# Designing a nanobody against an acylphosphatase

The target is an acylphosphatase from Candidatus Methanollivieraceae.

Target sequence: MRLKAMISGRVHDIGYRVFLTNIALEFGTDRFNVFNTFMEGKESVVCLIDAEEEILNALKERINTQIPDGVIIEEIKYADYKNTVPPIERCMQVLKNRRFLACENVPQQNVSFCVHQIRDLIAFSRHEIKDFVAYANL

Starting nanobody, numbered sequentially along the chain: EVQLQESGGGLVQAGGSLRLSCAASGSISNIINRGWYRQAPGKQREVVAVITSDGSTNYVDSVKGRFTISRDNAKNTVYLQMNSLKPEDTAVYYCNVLRFNGDTYSEWGKGTLVTVSS

In silico complex, binder last:
């Protein structure tokens, strides 16, 4: 089943896309994309996930309840997604290529955390997803 | 069925302080965050400060270091301490609870006017 999450608020360039990608890796999701956009002039992040219904419900719960420091959520909308969701490695590569922009507006005390999250994505490959999930659950 | 009641607004000179309160009636479940938004005349409503369900706080840059959000879970109340007030802080301040039931939805207070004179 395919899900689109549209998350609006203070959500750009503060490590939120990296945070959401790590949640997807934690659940072993291999079909995932995340990107910045604007909806009605408001900063927004879109997540696309293709997984079993039980996993999608758990992902919604995690997105609703785990908000990283520096992120302000004003609205989340969920919808069925009708198009193909790309492999998670594609958005990991985009985030690696744009790591300085992804952390550009992070508060000074959180810069190290944001850079660390991007570094962890760079270090992981698809064959290491199980090890990352076990580590993140600690 | 949750009702939000703001108090503590008013007129204050620049450099002064105000403390806003938002009491909620009834139980609130499935909370993403609680907080404060403001709307100046002719402008869009903007977020000011939020406190997430785990107690973490976040602020818009223009108020950081001057405003402090806090909560008292026993009284089901959220506070906004506003220090070093500036004329640009003049707005109607709205209490908000962001909840989820599938999609998210907001519950709003009626608003309280804060006027900062120069």
């Amino acid at each position: 089943m395919r899900l689109k999450a549209m998350i609006s608020g203070r959500v750009h360039d503060i490590g939120y896309r990296v945070f959401l990608t790590n949640i997807a890796l934690e659940f072993g999701t291999d079909r995932f994309n995340v990107f910045n956009t604007f909806m009605e002039g408001k900063e927004s992040v879109v997540c696309l996930i293709d997984a079993e219904e039980e996993i999608l419900n758990a992902l919604k719960e995690r997105i609703n309840t785990q908000i990283p420091d520096g992120v302000i959520i004003e609205e989340i909308k969920y919808a069925d997604y009708k198009n193909t969701v790309p492999p998670i490695e594609r958005c990991m590569q985009v985030l690696k290529n744009r790591r300085f922009l992804a952390c550009e507006n992070v508060p000074q005390q959180n810069v190290s955390f944001c850079v660390h999250q991007i570094r962890d994505l760079i270090a992981f490959s698809r064959h290491e997803i199980k090890d990352f999930v076990a580590y993140a659950n600690l | 069925e949750v009702q939000l009641q703001e108090s503590g607004g008013g007129l204050v000179q620049a450099g002064g302080s105000l403390r806003l309160s938002c009491a909620a009636s009834g139980s609130i479940s499935n909370i993403i965050n609680r907080g404060w938004y403001r709307q100046a005349p002719g402008k869009q409503r903007e977020v000011v400060a939020v406190i997430t369900s785990d107690g973490s706080t976040n602020y818009v840059d223009s108020v950081k270091g001057r405003f402090t959000i806090s909560r008292d879970n026993a009284k089901n109340t959220v506070y906004l301490q506003m220090n070093s007030l500036k004329p640009e802080d003049t707005a109607v301040y709205y209490c908000n609870v962001l909840r989820f039931n599938g999609d998210t939805y907001s519950e709003w207070g009626k608003g309280t006017l804060v006027t900062v004179s120069s």

All structures and changes in binding here are computed, not measured.

## CDR3 along the target's strands and helix

Is the nanobody with Leu98 to Arg and Asp103 to Asn a weaker or stronger partner for the target? Much weaker, the prediction says. In the parent sequence, Leu98 rests against the target's Ile73 and Glu74, while Asp103 hydrogen-bonds to the backbone of its Tyr78. The mutant finds no reliable placement, and either mutation could be responsible.

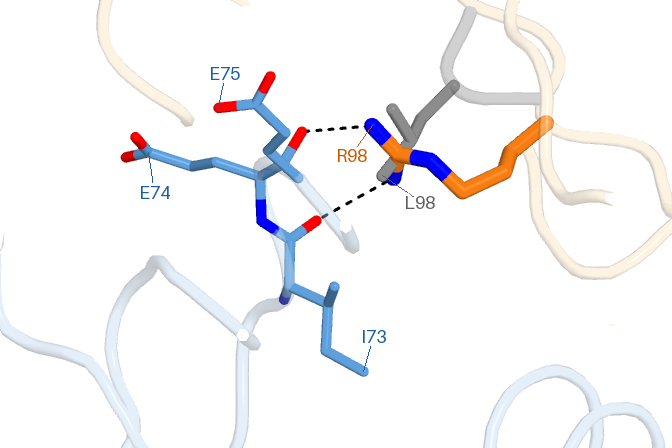
Leu98 to Arg near the target's Ile73, Glu74 and Glu75, with the old side chain gray, the new one orange and target residues blue. The close-ups each come from a single predicted structure, whose polar contacts are dashed; the text counts only contacts that most of the models share.

Any binding penalty from Phe100 to Tyr? None is predicted; it's a bonus. Phenylalanine lies against Asn64 in the target's helix. Tyrosine keeps that contact, adds Thr65 and hydrogen-bonds to Glu61, so its hydroxyl seems to suit this polar surface. Tyr100 joins the parent sequence.

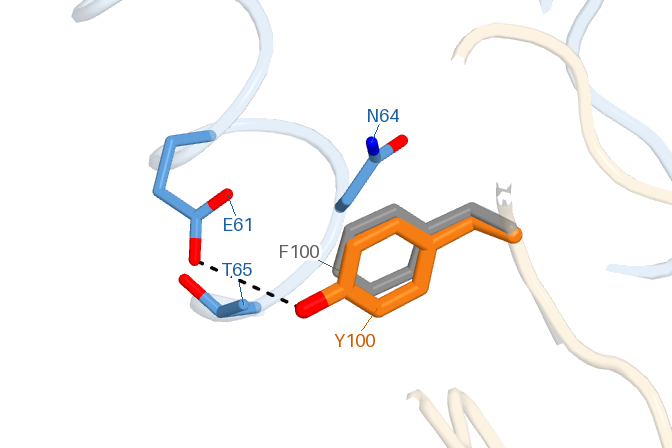
Phe100 to Tyr beside the target's Glu61, Asn64 and Thr65.

Is the Asp103 to Phe mutant predicted to bind more strongly? No, far more weakly, with no dependable pose. A phenyl ring cannot replace aspartate's hydrogen bond to the target's Tyr78 backbone, and its bulk may also fit poorly.

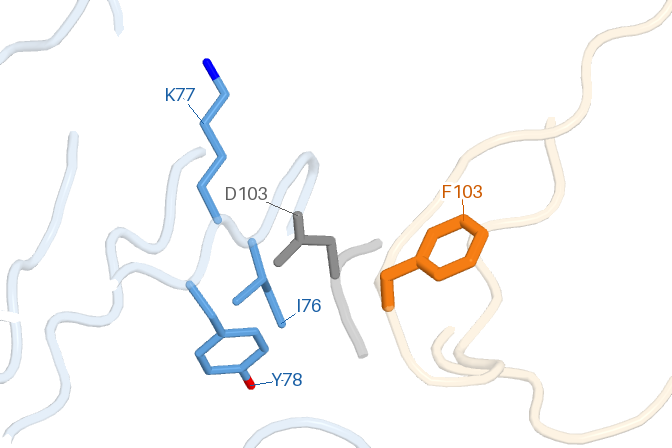
Asp103 to Phe near the target's Ile76, Lys77 and Tyr78.

## Position 100 and the other loops

Do Ile32 to Gln and Tyr100 to Phe make a weaker or stronger partner? A far weaker one is predicted, with no convincing placement. Ile32 in CDR1 only grazes the target's Asn64, Ile67 and Ile73, a partly greasy patch that may disfavor glutamine. Restoring Phe100 also removes the hydroxyl that reaches the target's Glu61, so the cost of Gln32 alone is unknown.

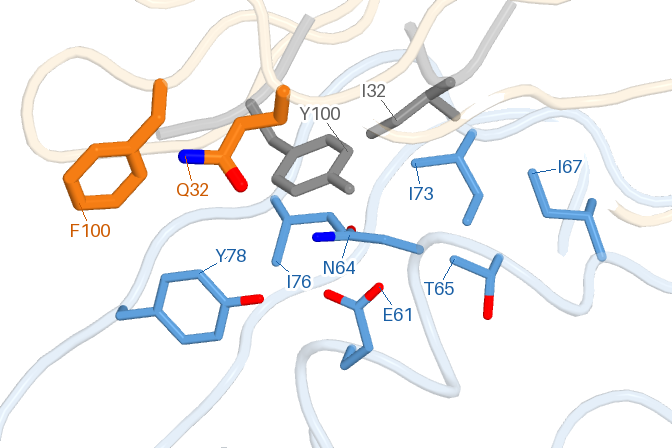
Ile32 to Gln and Tyr100 to Phe, with target residues including Glu61, Asn64, Ile67 and Ile73.

Any penalty from Asn58 to Phe together with Tyr100 to Asn? Yes, a large predicted one, and the pose becomes uncertain. Asn58 in CDR2 hydrogen-bonds to the target's Gly70 backbone and touches Gly70 and Ile72. Phenylalanine may crowd that loop, while Asn100 lacks the ring that covers the helix. The two effects cannot be separated.

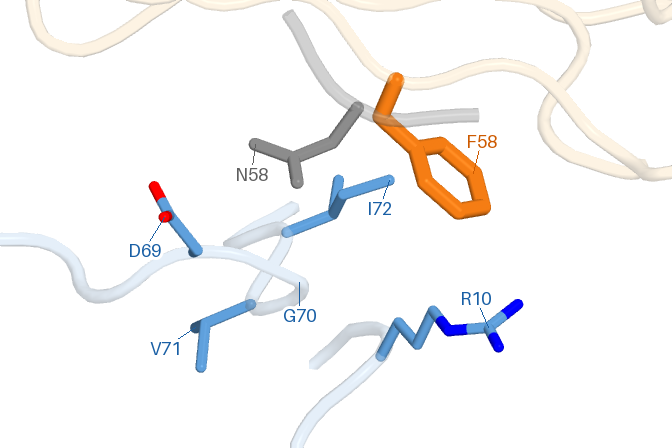
Asn58 to Phe beside the target's Gly70, Val71 and Ile72.

Is Arg34 to Met predicted to strengthen binding? No, it appears comparable. Neither side chain at this CDR1 position makes lasting contact with the target, which probably explains the indifference. Arg34 stays.

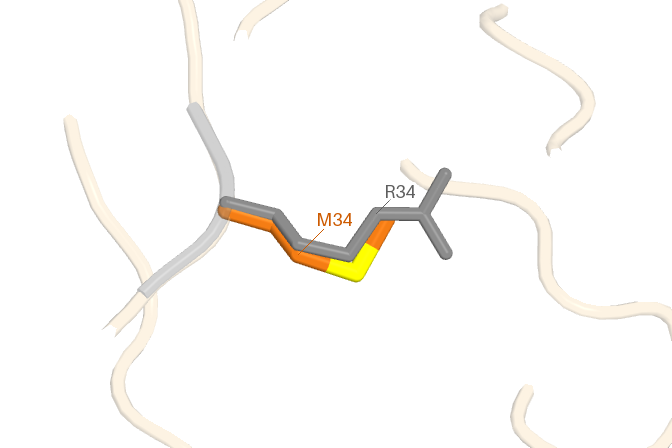
Arg34 to Met, with no target residue close enough to show.

Is the Tyr100 to His mutant a weaker or stronger partner? Weaker, by prediction. Histidine touches and hydrogen-bonds to the target's Asn64, and the binder's Asn58 gains a bond to the target's Val71 backbone. But the contacts with Glu61 and Thr65 disappear, suggesting that the shorter side chain cannot span enough of the helix.

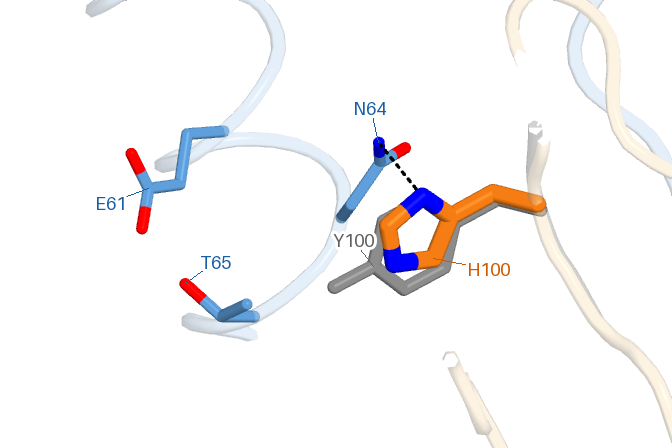
Tyr100 to His beside the target's Glu61, Asn64 and Thr65.

## CDR2 and CDR3 around the target's isoleucines

Any binding penalty from Val50 to Leu? Yes, a heavy one is predicted. Val50 in CDR2 nestles against the target's Ile72, whereas the leucine mutant has no trustworthy pose. Both residues are hydrophobic, so size or branching is the likely problem.

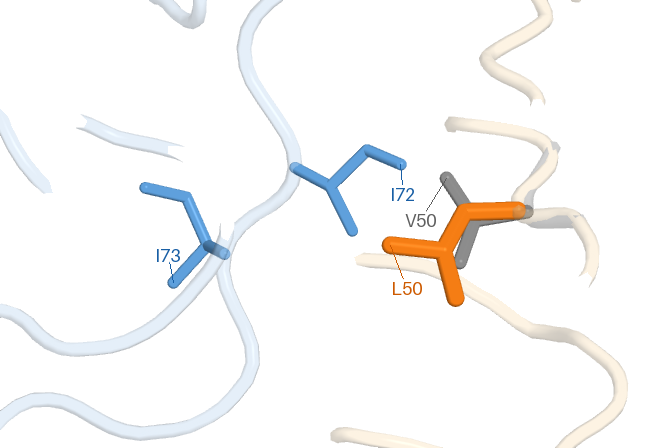
Val50 to Leu near the target's Ile72 and Ile73, with the mutant laid onto the parent's pose.

Is the Thr104 to Ser mutant predicted to bind more strongly? Yes, it is. Like threonine, serine touches the target's Ile76 and makes two hydrogen bonds to its backbone, one through the binder's own backbone. Elsewhere, the binder's Ile32 gains contact with the target's Ile73, and Asp103 with its Lys77. Dropping a methyl group may let the loops settle closer. Ser104 is carried forward.

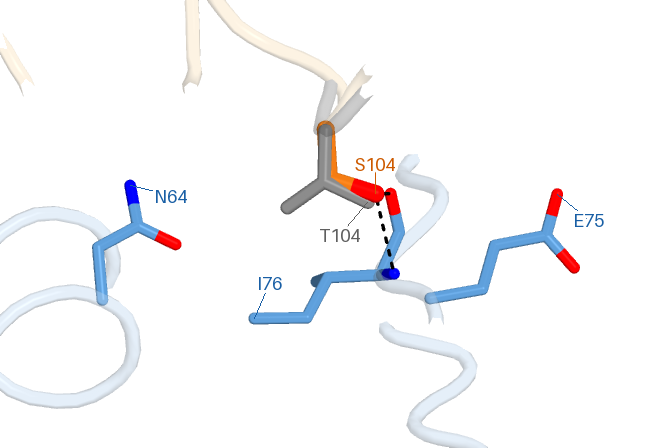
Thr104 to Ser near the target's Asn64, Glu75 and Ile76.

Does Val50 to Glu give a weaker or stronger partner? A much weaker one in the model, which cannot place it with confidence. Glutamate, like leucine, is larger than valine, and it also brings a charge to the spot facing the target's hydrophobic Ile72.

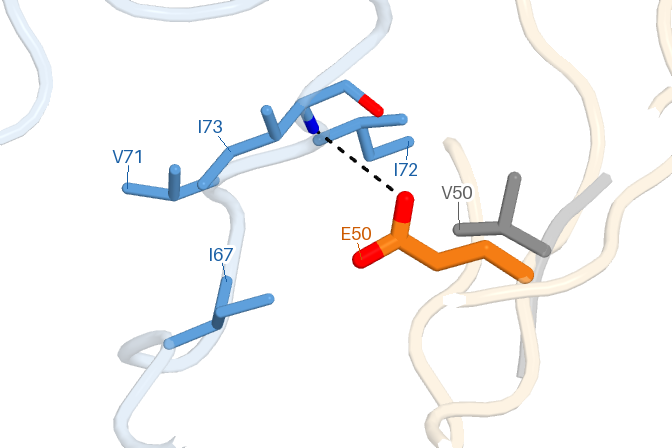
Val50 to Glu near the target's Ile67, Val71, Ile72 and Ile73.

Any penalty from Tyr100 to Asp? Yes, a severe predicted loss, with no settled pose. Aspartate lacks the ring that lies on the target's Asn64 and Thr65, and its negative charge may repel Glu61, where tyrosine offers a hydrogen bond.

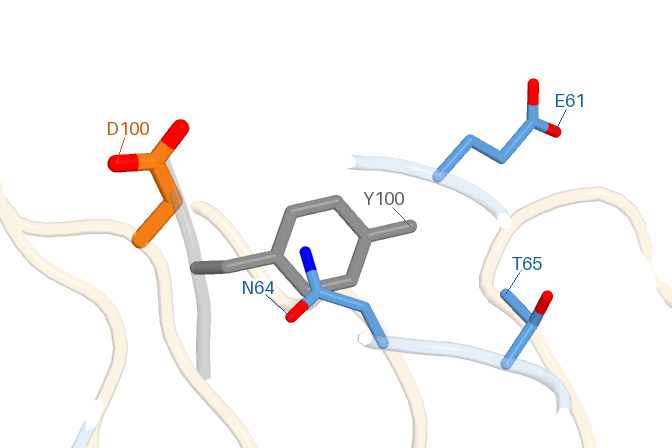
Tyr100 to Asp beside the target's Glu61, Asn64 and Thr65.

Is Asp103 to Tyr predicted to strengthen binding? No, it appears to weaken it greatly. Aspartate touches the target's Lys77 and bonds to the Tyr78 backbone, while tyrosine merely brushes Tyr78. The binder's Ile32 also loses contact with the target's Ile73. Together with the phenylalanine result, this suggests that a large ring cannot stand in for the small acid.

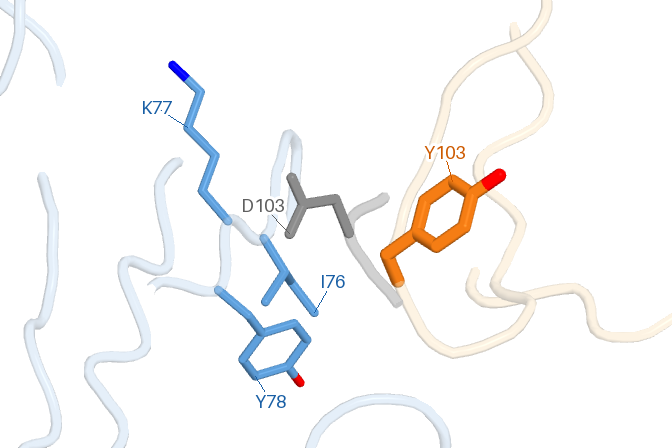
Asp103 to Tyr near the target's Ile76, Lys77 and Tyr78.

## CDR2 and the target's loops

Is the Tyr59 to Trp mutant a weaker or stronger partner? Neither, according to the prediction. This CDR2 residue hydrogen-bonds to the target's Arg10 through its backbone, which tryptophan does too. The binder's Lys64 no longer sits near the like-charged Arg10, but no benefit shows. Tyr59 stays.

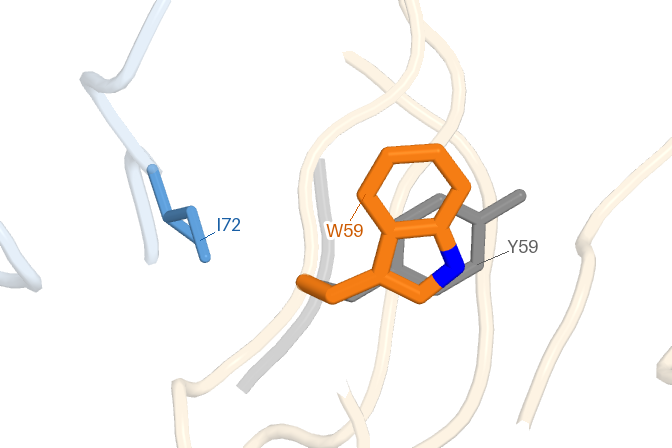
Tyr59 to Trp near the target's Ile72.

Any binding penalty from Asn58 to Gly with Gly102 to Asn? None; the pair is a predicted bonus. Gly58 gives up the bond to the target's Gly70 and only skims Gly70, Val71 and Ile72. The binder's Tyr59 also loses its bond to Arg10. In exchange, the binder's Ser56 bonds to the target's Ile67 backbone, Thr57 bonds through its own backbone to Asp69, and Ile32 reaches Ile76.

In CDR3, Gly102 hardly meets the target's Asn64 and Tyr78, whereas Asn102 hydrogen-bonds to Lys60 and leans on Tyr78. One mutation may make room while the other fills a gap, but neither can be credited alone. Both enter the parent sequence.

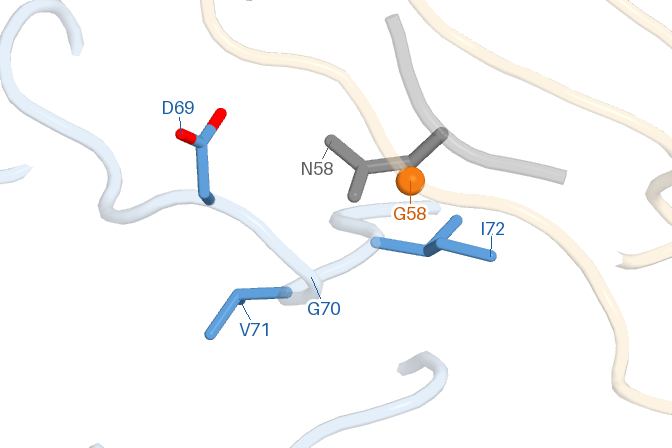
Asn58 to Gly beside the target's Asp69, Gly70, Val71 and Ile72.

Is the Tyr59 to Val mutant predicted to bind more strongly? No, about equally. Tyrosine now has only glancing contact with the target's Arg10 and Ile72, and valine just brushes Ile72. As with tryptophan, the side chain seems to matter little, and Tyr59 remains.

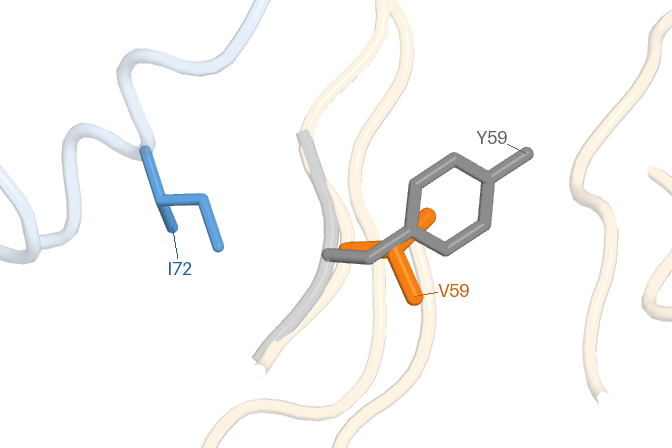
Tyr59 to Val near the target's Ile72.

Do Asn33 to Thr and Val50 to Arg make a weaker or stronger partner? Far weaker, the model suggests, and in a different pose. In the parent sequence, Asn33 in CDR1 bonds to the target's Ile73 backbone and Val50 sits on Ile72. Thr33 instead bonds to the Asn64 backbone, while Arg50 touches Ile67 and bonds to the backbones of Ile67 and Val71. These new bonds apparently do not repay the lost fit, though the blame cannot be divided.

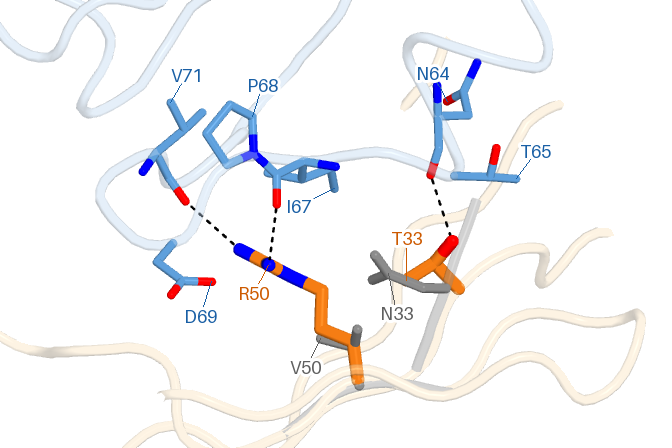
Asn33 to Thr and Val50 to Arg near the target's Asn64, Ile67 and Val71, with the old binder laid onto the new pose.

## The whole interface

The best design carries Asn58 to Gly, Phe100 to Tyr, Gly102 to Asn and Thr104 to Ser. It is predicted to bind far better than the starting nanobody, with a confidently modelled interface.

Final sequence: EVQLQESGGGLVQAGGSLRLSCAASGSISNIINRGWYRQAPGKQREVVAVITSDGSTGYVDSVKGRFTISRDNAKNTVYLQMNSLKPEDTAVYYCNVLRYNNDSYSEWGKGTLVTVSS

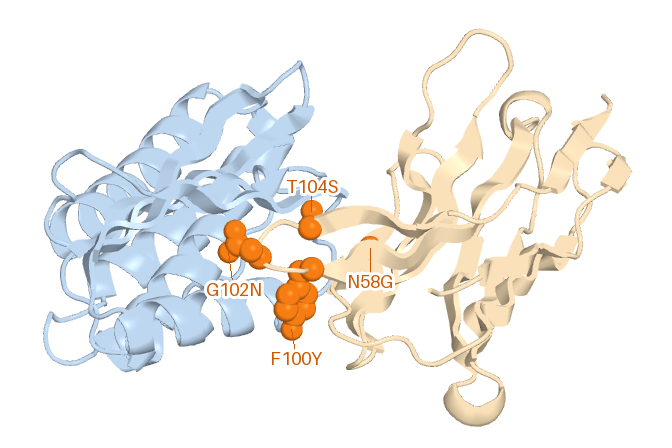
The final complex, with the target pale blue, the binder pale orange and side chains that differ from the start as orange spheres.

The predictions favor tyrosine at binder position 100, spanning the target's Glu61, Asn64 and Thr65; phenylalanine, histidine and aspartate all fare worse. Beside it they favor small polar residues: Asp103, rather than an aromatic ring, at the target's Lys77 and Tyr78, and Ser104 at Ile76. Asn102, reaching the target's Lys60, is favored as a pair with Gly58.

Against the target's Ile72, the predictions favor compact, hydrophobic Val50 and argue against longer or charged replacements. The binder's Ile32 and Leu98 cover the target's Ile73, and Asn33 bonds to its backbone; these look worth keeping, although none was changed alone. Positions 34 and 59 appear tolerant. Overall, the models favor a binder that hydrogen-bonds to the target's exposed backbone and covers its isoleucines without crowding them.